# Side-chain swaps in an antibody Fv against a FeoA-like domain

This site asks an antibody to cover mixed chemistry: threonine-rich strands, aliphatic side chains, charges of both signs, and loops with backbone groups available for hydrogen bonding. The target is a ferrous iron transporter FeoA-like domain-containing protein. All structures and binding effects here are computed, not measured.

Target sequence: MTLLNELPIGATARVTGYSDRNDPSRRRLLSMGLTPGAVVTVTRRAPLGDPVELTLRGTALCLRREEARIVTVEPLTETLPA

Starting Fv: VH: QVQLQESGPGLVKPSETLSLTCTVSGFSVSKYFLHWVRQAPGKGLEWLGVILLARYTEYNTPFTSRLTISVDTSKNQFSLKLSSVTAADTAVYYCARASRKAFDHWGQGTLVTVSS VL: EIVLTQSPDFQSVTPKEKVTITCRASQSVFNYLHWYQQKPDQSPKLLIKHISTSASGIPSRFSGSGSGTDFTLTINSLEAEDAATYYCQQNLGLLVTFGQGTKLEIK

Modelled complex:
């Protein structure tokens, strides 16, 4: 299980769900489009890891570290040439 | 051994749909990020969109309403459809493979002219 | 949108000279900056990936440098075959952009 806050800058991933379904931020993040199946890319990270900026469908979203760590993701990586 | 090759009609009428296919060999379309890029005569390179791992697409903002990228994994091909074309869509169209985000292999390009 | 601005747009150069091409990004692209060479009537070719790593088969006279928002492609001791148009490209997110290109001609 990989959390959104664990992704390095430049990483692309697909949202798979939420690690805590009762977290108060979950409904807000869902309404912003962070739904299962959404594809995101981490584009910025403050030195202390807060906030995290990502792109979703060409739109920039800024998340607090606390918000990013409740979002579960699957990293999307290409096969490297031999 | 890695090769990409574009194919499709070289002439398309205004308002119709431009349709191209990229046939690849030496790798699987399902394991890479694959891109379409175009270049109008005498102009620079313009990125159109990407299909990730034969499943997820992302398009350059001006093309979101007109562009579709799709894949046929059984034929190891991916395709571009651009609807409602005008003369401004006349360009050489390239398919390209990304490896760690750098475009390390490109097709030879195919000129598509939009003309009455 | 991340805009890449190259300089110069055009340069006429003499063989054996050192050539410097710059690319400036409107915001940091970290190391997701790549350089391509395109000769007339040919497809682009990857020269330098991730700022400074040469692609396979690229002559050692090509090098890249820079960081964050300011990047440079250098050709040490230009050869006649290097007459081409050069593009920088960022691919930090899924949305890709290219610089407008720099055309080099041999004097």

Binder residues carry H: (heavy chain) or L: (light chain), and target residues have no prefix. Numbering runs sequentially along each chain, without an antibody scheme. Each variant is compared with the current lead, initially the starting Fv.

## H:Phe33Asn

Predicted affinity is far lower with H:Phe33Asn. In CDR-H1, the phenylalanine rests against Glu78, whereas the variant has no reliable bound structure. A small polar amide probably cannot replace the ring's broad surface.

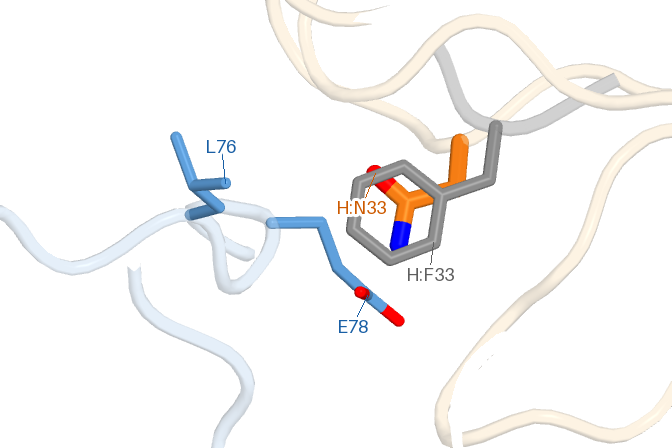
H:Phe33Asn near Leu76 and Glu78, with the old side chain gray, the new one orange and target residues blue. Here and below, any dashes link polar atoms that lie close in one sampled model; only those that persist from model to model count as bonds in the text.

## H:Ala98Glu

H:Ala98Glu, in CDR-H3, ranks worse. The alanine only grazes Glu78, and the variant cannot be placed with confidence. A larger, negative side chain beside a target carboxylate plausibly brings crowding and repulsion.

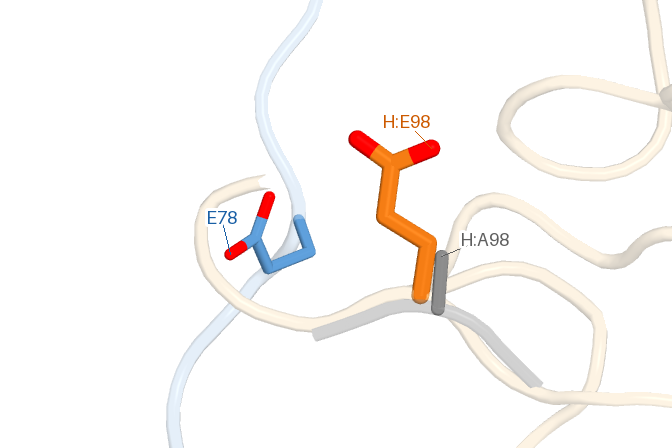
H:Ala98Glu beside Glu78.

## H:Arg100Lys and H:Lys101Arg

Together, H:Arg100Lys and H:Lys101Arg are predicted to bind far worse. In CDR-H3, H:Arg100 lies against Leu80 and hydrogen-bonds to Glu78 through its own backbone, while H:Lys101 bonds to the Gly10 backbone. No dependable pose emerges for the variant. Charge is conserved, so side-chain shape may matter, but neither swap can be singled out.

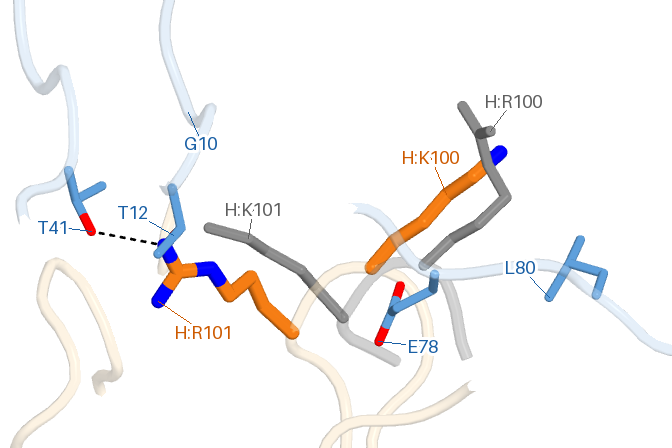
H:Arg100Lys and H:Lys101Arg with Gly10, Thr12, Glu78 and Leu80.

## H:Phe33Trp and L:Phe30His

The variant with H:Phe33Trp and L:Phe30His ranks better and becomes the current lead. Packing at H:33 moves from Glu78 to Thr12, and neighbouring H:Tyr32 picks up Glu78. In CDR-L1, histidine meets Ile9 as phenylalanine does. The larger indole may reach the strand more easily, though this comparison alone cannot divide the credit.

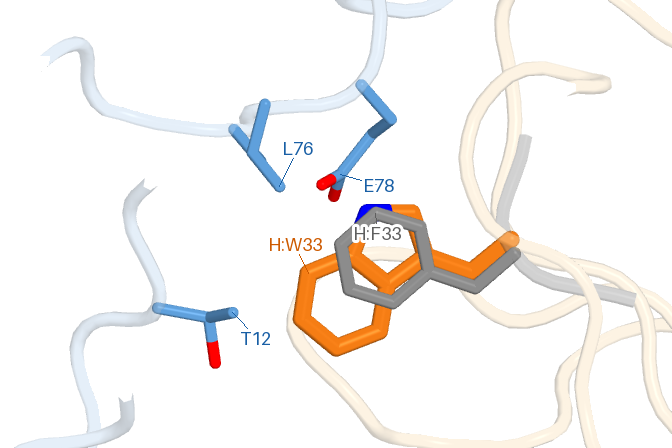
H:Phe33Trp with Thr12, Leu76 and Glu78.

## H:Trp33Phe and H:Lys101Arg

Combining H:Trp33Phe with H:Lys101Arg lowers predicted affinity. Phenylalanine gives up the Thr12 packing and only brushes Leu76 and Glu78. Arginine keeps the Gly10 backbone bond and adds a hydrogen bond to Thr12. Lost ring packing may outweigh that bond, or arginine may carry its own cost.

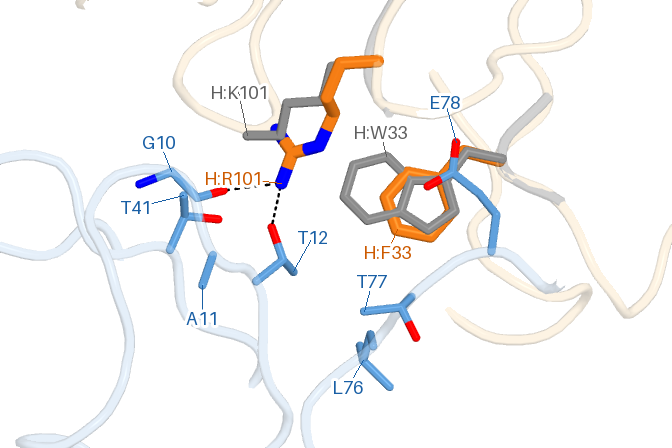
H:Trp33Phe and H:Lys101Arg with Gly10, Thr12, Leu76 and Glu78.

## H:Leu53Ile and H:Tyr56Arg

The CDR-H2 pair H:Leu53Ile and H:Tyr56Arg is predicted to be strongly deleterious. In the lead, the leucine covers Leu76, Thr77 and Glu78, while the tyrosine hydrogen-bonds to Arg14 and contacts Arg14, Val39 and Leu76. The variant's placement is uncertain. Positive charge near Arg14 and altered branching at H:53 are both plausible causes.

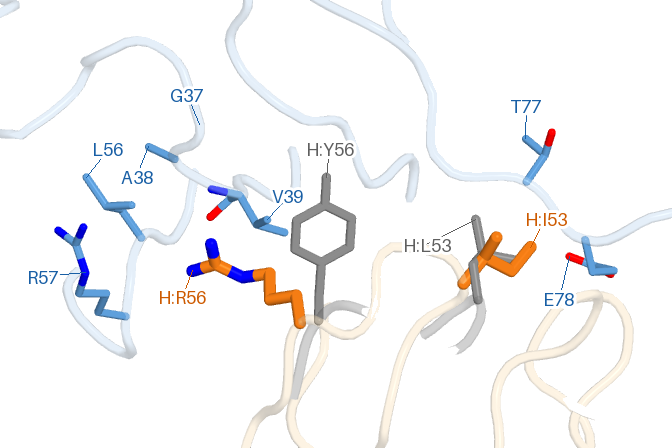
H:Leu53Ile and H:Tyr56Arg laid onto the earlier lead's pose, near Val39, Arg57, Thr77 and Glu78.

## L:Leu92Asn

L:Leu92Asn ranks far worse. This CDR-L3 leucine sits against Thr43, and the asparagine variant yields no trustworthy complex. Threonine has a methyl group as well as a hydroxyl, so a nonpolar partner may suit it here.

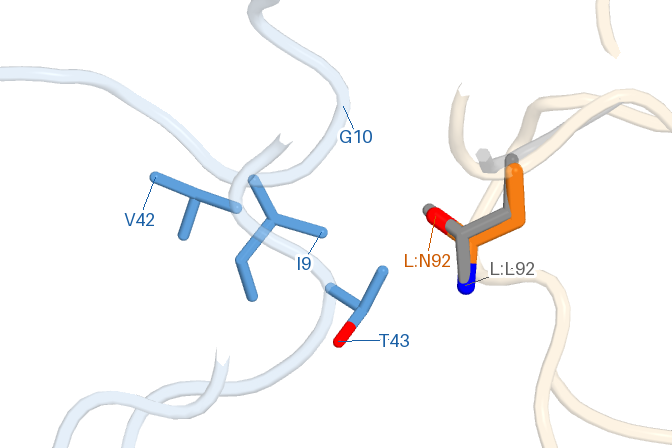
L:Leu92Asn overlaid on the earlier lead's pose, with Ile9, Gly10, Val42 and Thr43.

## H:Leu53Val

H:Leu53Val underperforms in silico. Leucine's contacts with Leu76, Thr77 and Glu78 disappear, and valine makes no lasting replacement, probably because it is too short. H:Trp33 gains contact with Leu76, but H:Tyr32 loses its hydrogen bond to the Thr79 backbone.

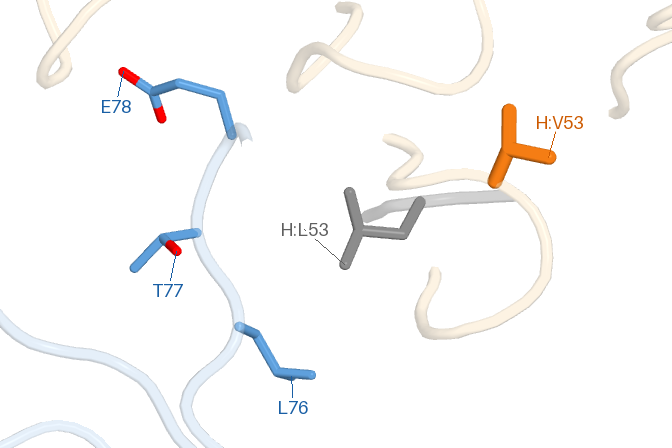
H:Leu53Val with Leu76, Thr77 and Glu78.

## H:Arg100Ile

Predicted affinity is lower with H:Arg100Ile. Isoleucine preserves both the backbone bond to Glu78 and the packing against Leu80, so the cost may be indirect. H:Lys31 stops packing against Thr79 and H:Tyr32 against Glu78, although H:Trp33 gains contact with Glu78.

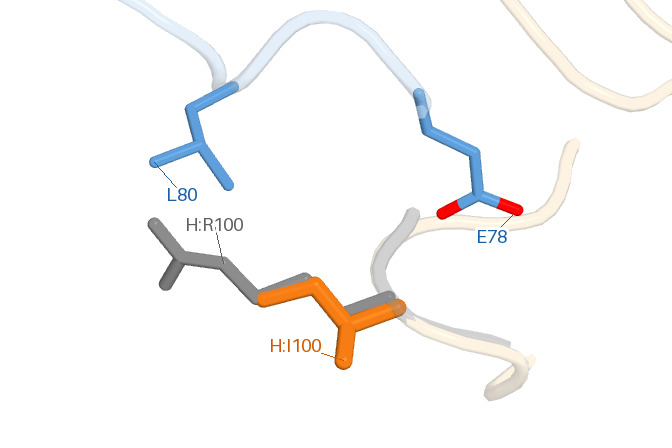
H:Arg100Ile with Glu78 and Leu80.

## L:His30Phe

The reversion L:His30Phe is predicted to be neutral, and the lead keeps histidine. Either ring rests on Ile9. This points to H:Phe33Trp as the source of the earlier paired gain.

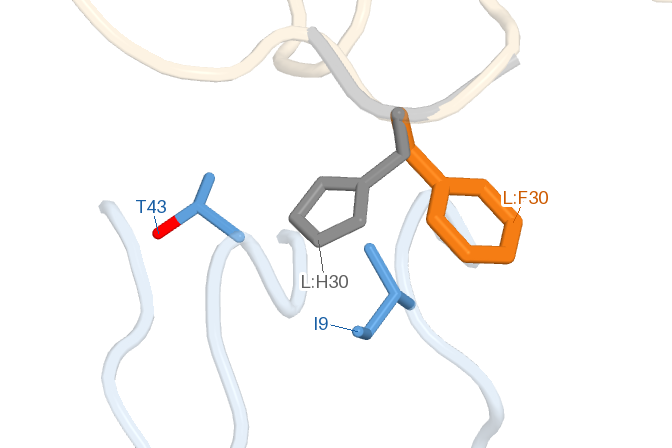
L:His30Phe with Ile9 and Thr43.

## H:Tyr32Ser

H:Tyr32Ser is predicted to bind far better and is carried forward. Tyrosine contacts Glu78 and hydrogen-bonds to the Thr79 backbone, whereas serine merely skims Glu78 and Leu80. The gains appear nearby: H:Phe27 now meets Pro81, H:Trp33 meets Glu78, and H:Arg97 meets Leu80. A close approach between the positive H:Arg55 and Arg14 also disappears. Removing the bulky CDR-H1 ring probably lets the target's C-terminal segment settle against the heavy chain.

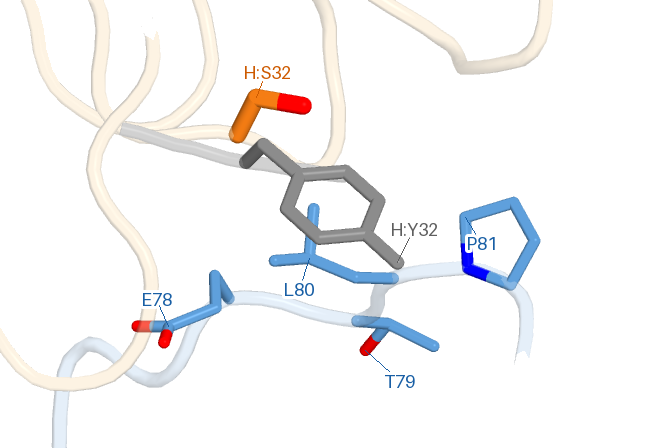
H:Tyr32Ser with Glu78, Thr79, Leu80 and Pro81.

## L:His30Met

With L:His30Met, the design ranks worse. Methionine still touches Ile9, so the contacts do not explain the drop. Since histidine and phenylalanine rank alike, a rigid ring may suit this spot better than a flexible chain.

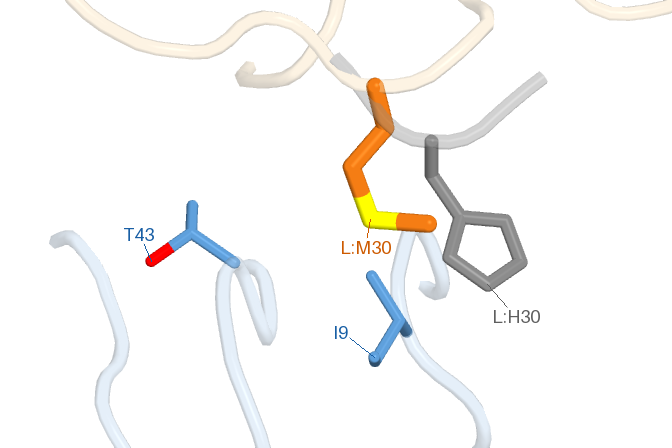
L:His30Met with Ile9 and Thr43.

## H:Trp33Lys and H:Tyr56Met

Making both H:Trp33Lys and H:Tyr56Met gives far lower predicted affinity. The tryptophan spans Thr12 and Glu78, and the tyrosine engages Arg14, Val39 and Leu76. Without them, no convincing binding mode is found. Flexible chains probably replace these flat surfaces poorly, though each swap's share is unknown.

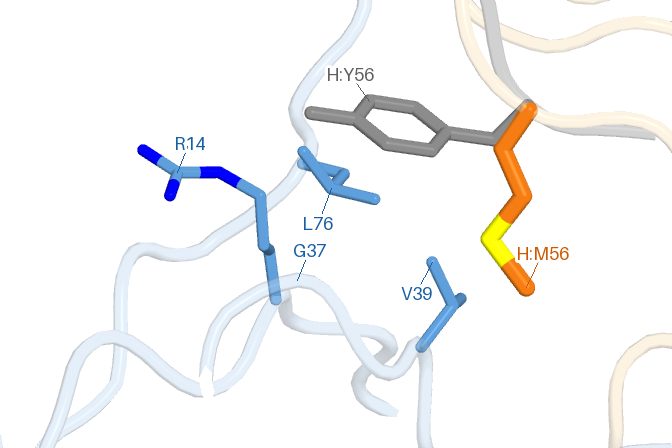
H:Tyr56Met superimposed on the earlier lead's pose, with Arg14, Val39 and Leu76.

## H:Arg97Asn

H:Arg97Asn underperforms by a wide margin in silico. This CDR-H3 arginine lies against Leu80, while asparagine makes no consistent target contact. Arginine's long side chain can serve as a packing surface, and asparagine likely lacks the reach.

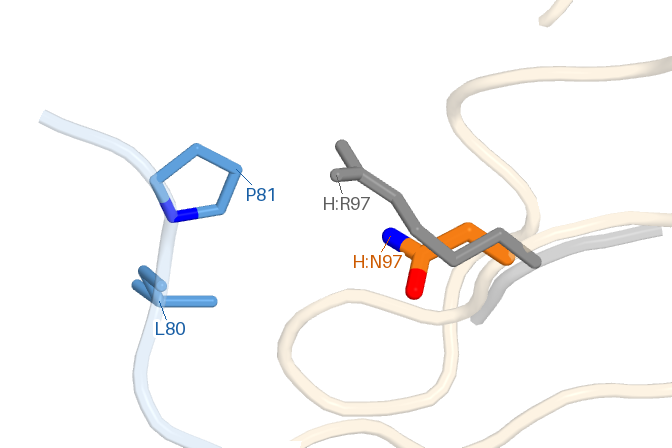
H:Arg97Asn with Leu80 and Pro81.

## H:Glu58Trp and L:Leu92Ala

H:Glu58Trp with L:Leu92Ala ranks far worse. The CDR-H2 glutamate lightly touches Arg57 and Gly58, and the leucine covers Thr43. The variant's pose is too uncertain to interpret. Lost leucine packing would fit the L:Leu92Asn result, but tryptophan's bulk could also contribute.

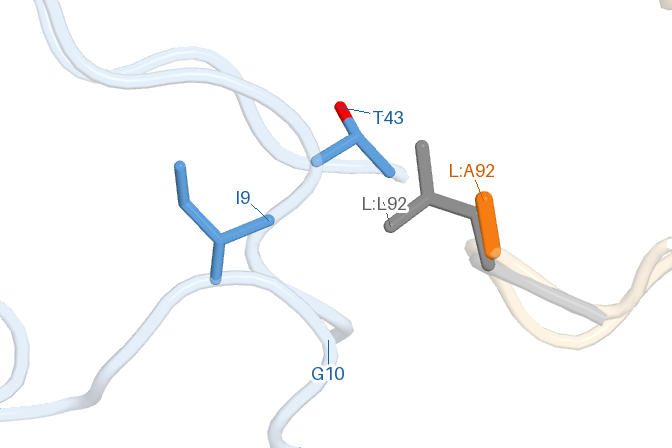
L:Leu92Ala laid onto the earlier lead's pose, with Ile9, Gly10 and Thr43.

## H:Arg55Glu

H:Arg55Glu is predicted to be beneficial and joins the lead. The CDR-H2 arginine has no stable target contact, whereas glutamate forms a salt bridge with Arg14. H:Tyr56 loses its hydrogen bond to Arg14 and its packing against Arg14 and Leu76, so the new charge pair appears to more than repay those losses.

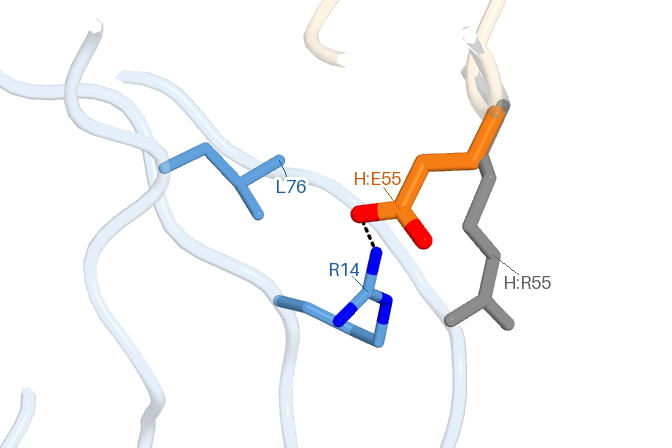
H:Arg55Glu with Arg14 and Leu76.

## The resulting design

The best design overall carries H:Tyr32Ser, H:Phe33Trp, H:Arg55Glu and L:Phe30His. It ranks far better than the start, and its interface is predicted with confidence.

Final Fv: VH: QVQLQESGPGLVKPSETLSLTCTVSGFSVSKSWLHWVRQAPGKGLEWLGVILLAEYTEYNTPFTSRLTISVDTSKNQFSLKLSSVTAADTAVYYCARASRKAFDHWGQGTLVTVSS VL: EIVLTQSPDFQSVTPKEKVTITCRASQSVHNYLHWYQQKPDQSPKLLIKHISTSASGIPSRFSGSGSGTDFTLTINSLEAEDAATYYCQQNLGLLVTFGQGTKLEIK

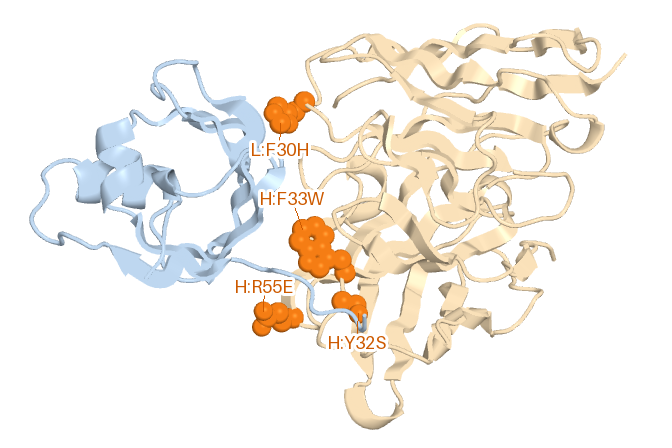
The whole final complex, with the target pale blue, the binder pale orange and side chains that differ from the start as orange spheres.

## What this target wants from a binder

In the heavy chain, the predictions favor a small serine at H:32 beside a large tryptophan at H:33, which covers Thr12 and Glu78 and hydrogen-bonds to the Leu76 backbone. They also favor leucine's reach at H:53 for Leu76, glutamate at H:55 for Arg14, and arginine at H:97 for Leu80. H:Arg100 is preferred to isoleucine. H:Lys101, bonded to Gly10, and H:Tyr56, now against Val39 and Arg57, look worth keeping, although both are changed only in paired swaps.

In the light chain, the predictions favor a ring at L:30 against Ile9 and leucine at L:92 against Thr43. Untested positions also support the modelled interface, including L:Tyr32 on Ile9 and Gly10, L:Leu94 on Thr12, H:Lys31 on Thr79 and H:Phe27 on Pro81.

The computed results argue against shortening the packing side chains at H:33, H:53, H:97 or L:92, placing glutamate at H:98 beside Glu78, or keeping a bulky tyrosine at H:32 for the sake of its hydrogen bond.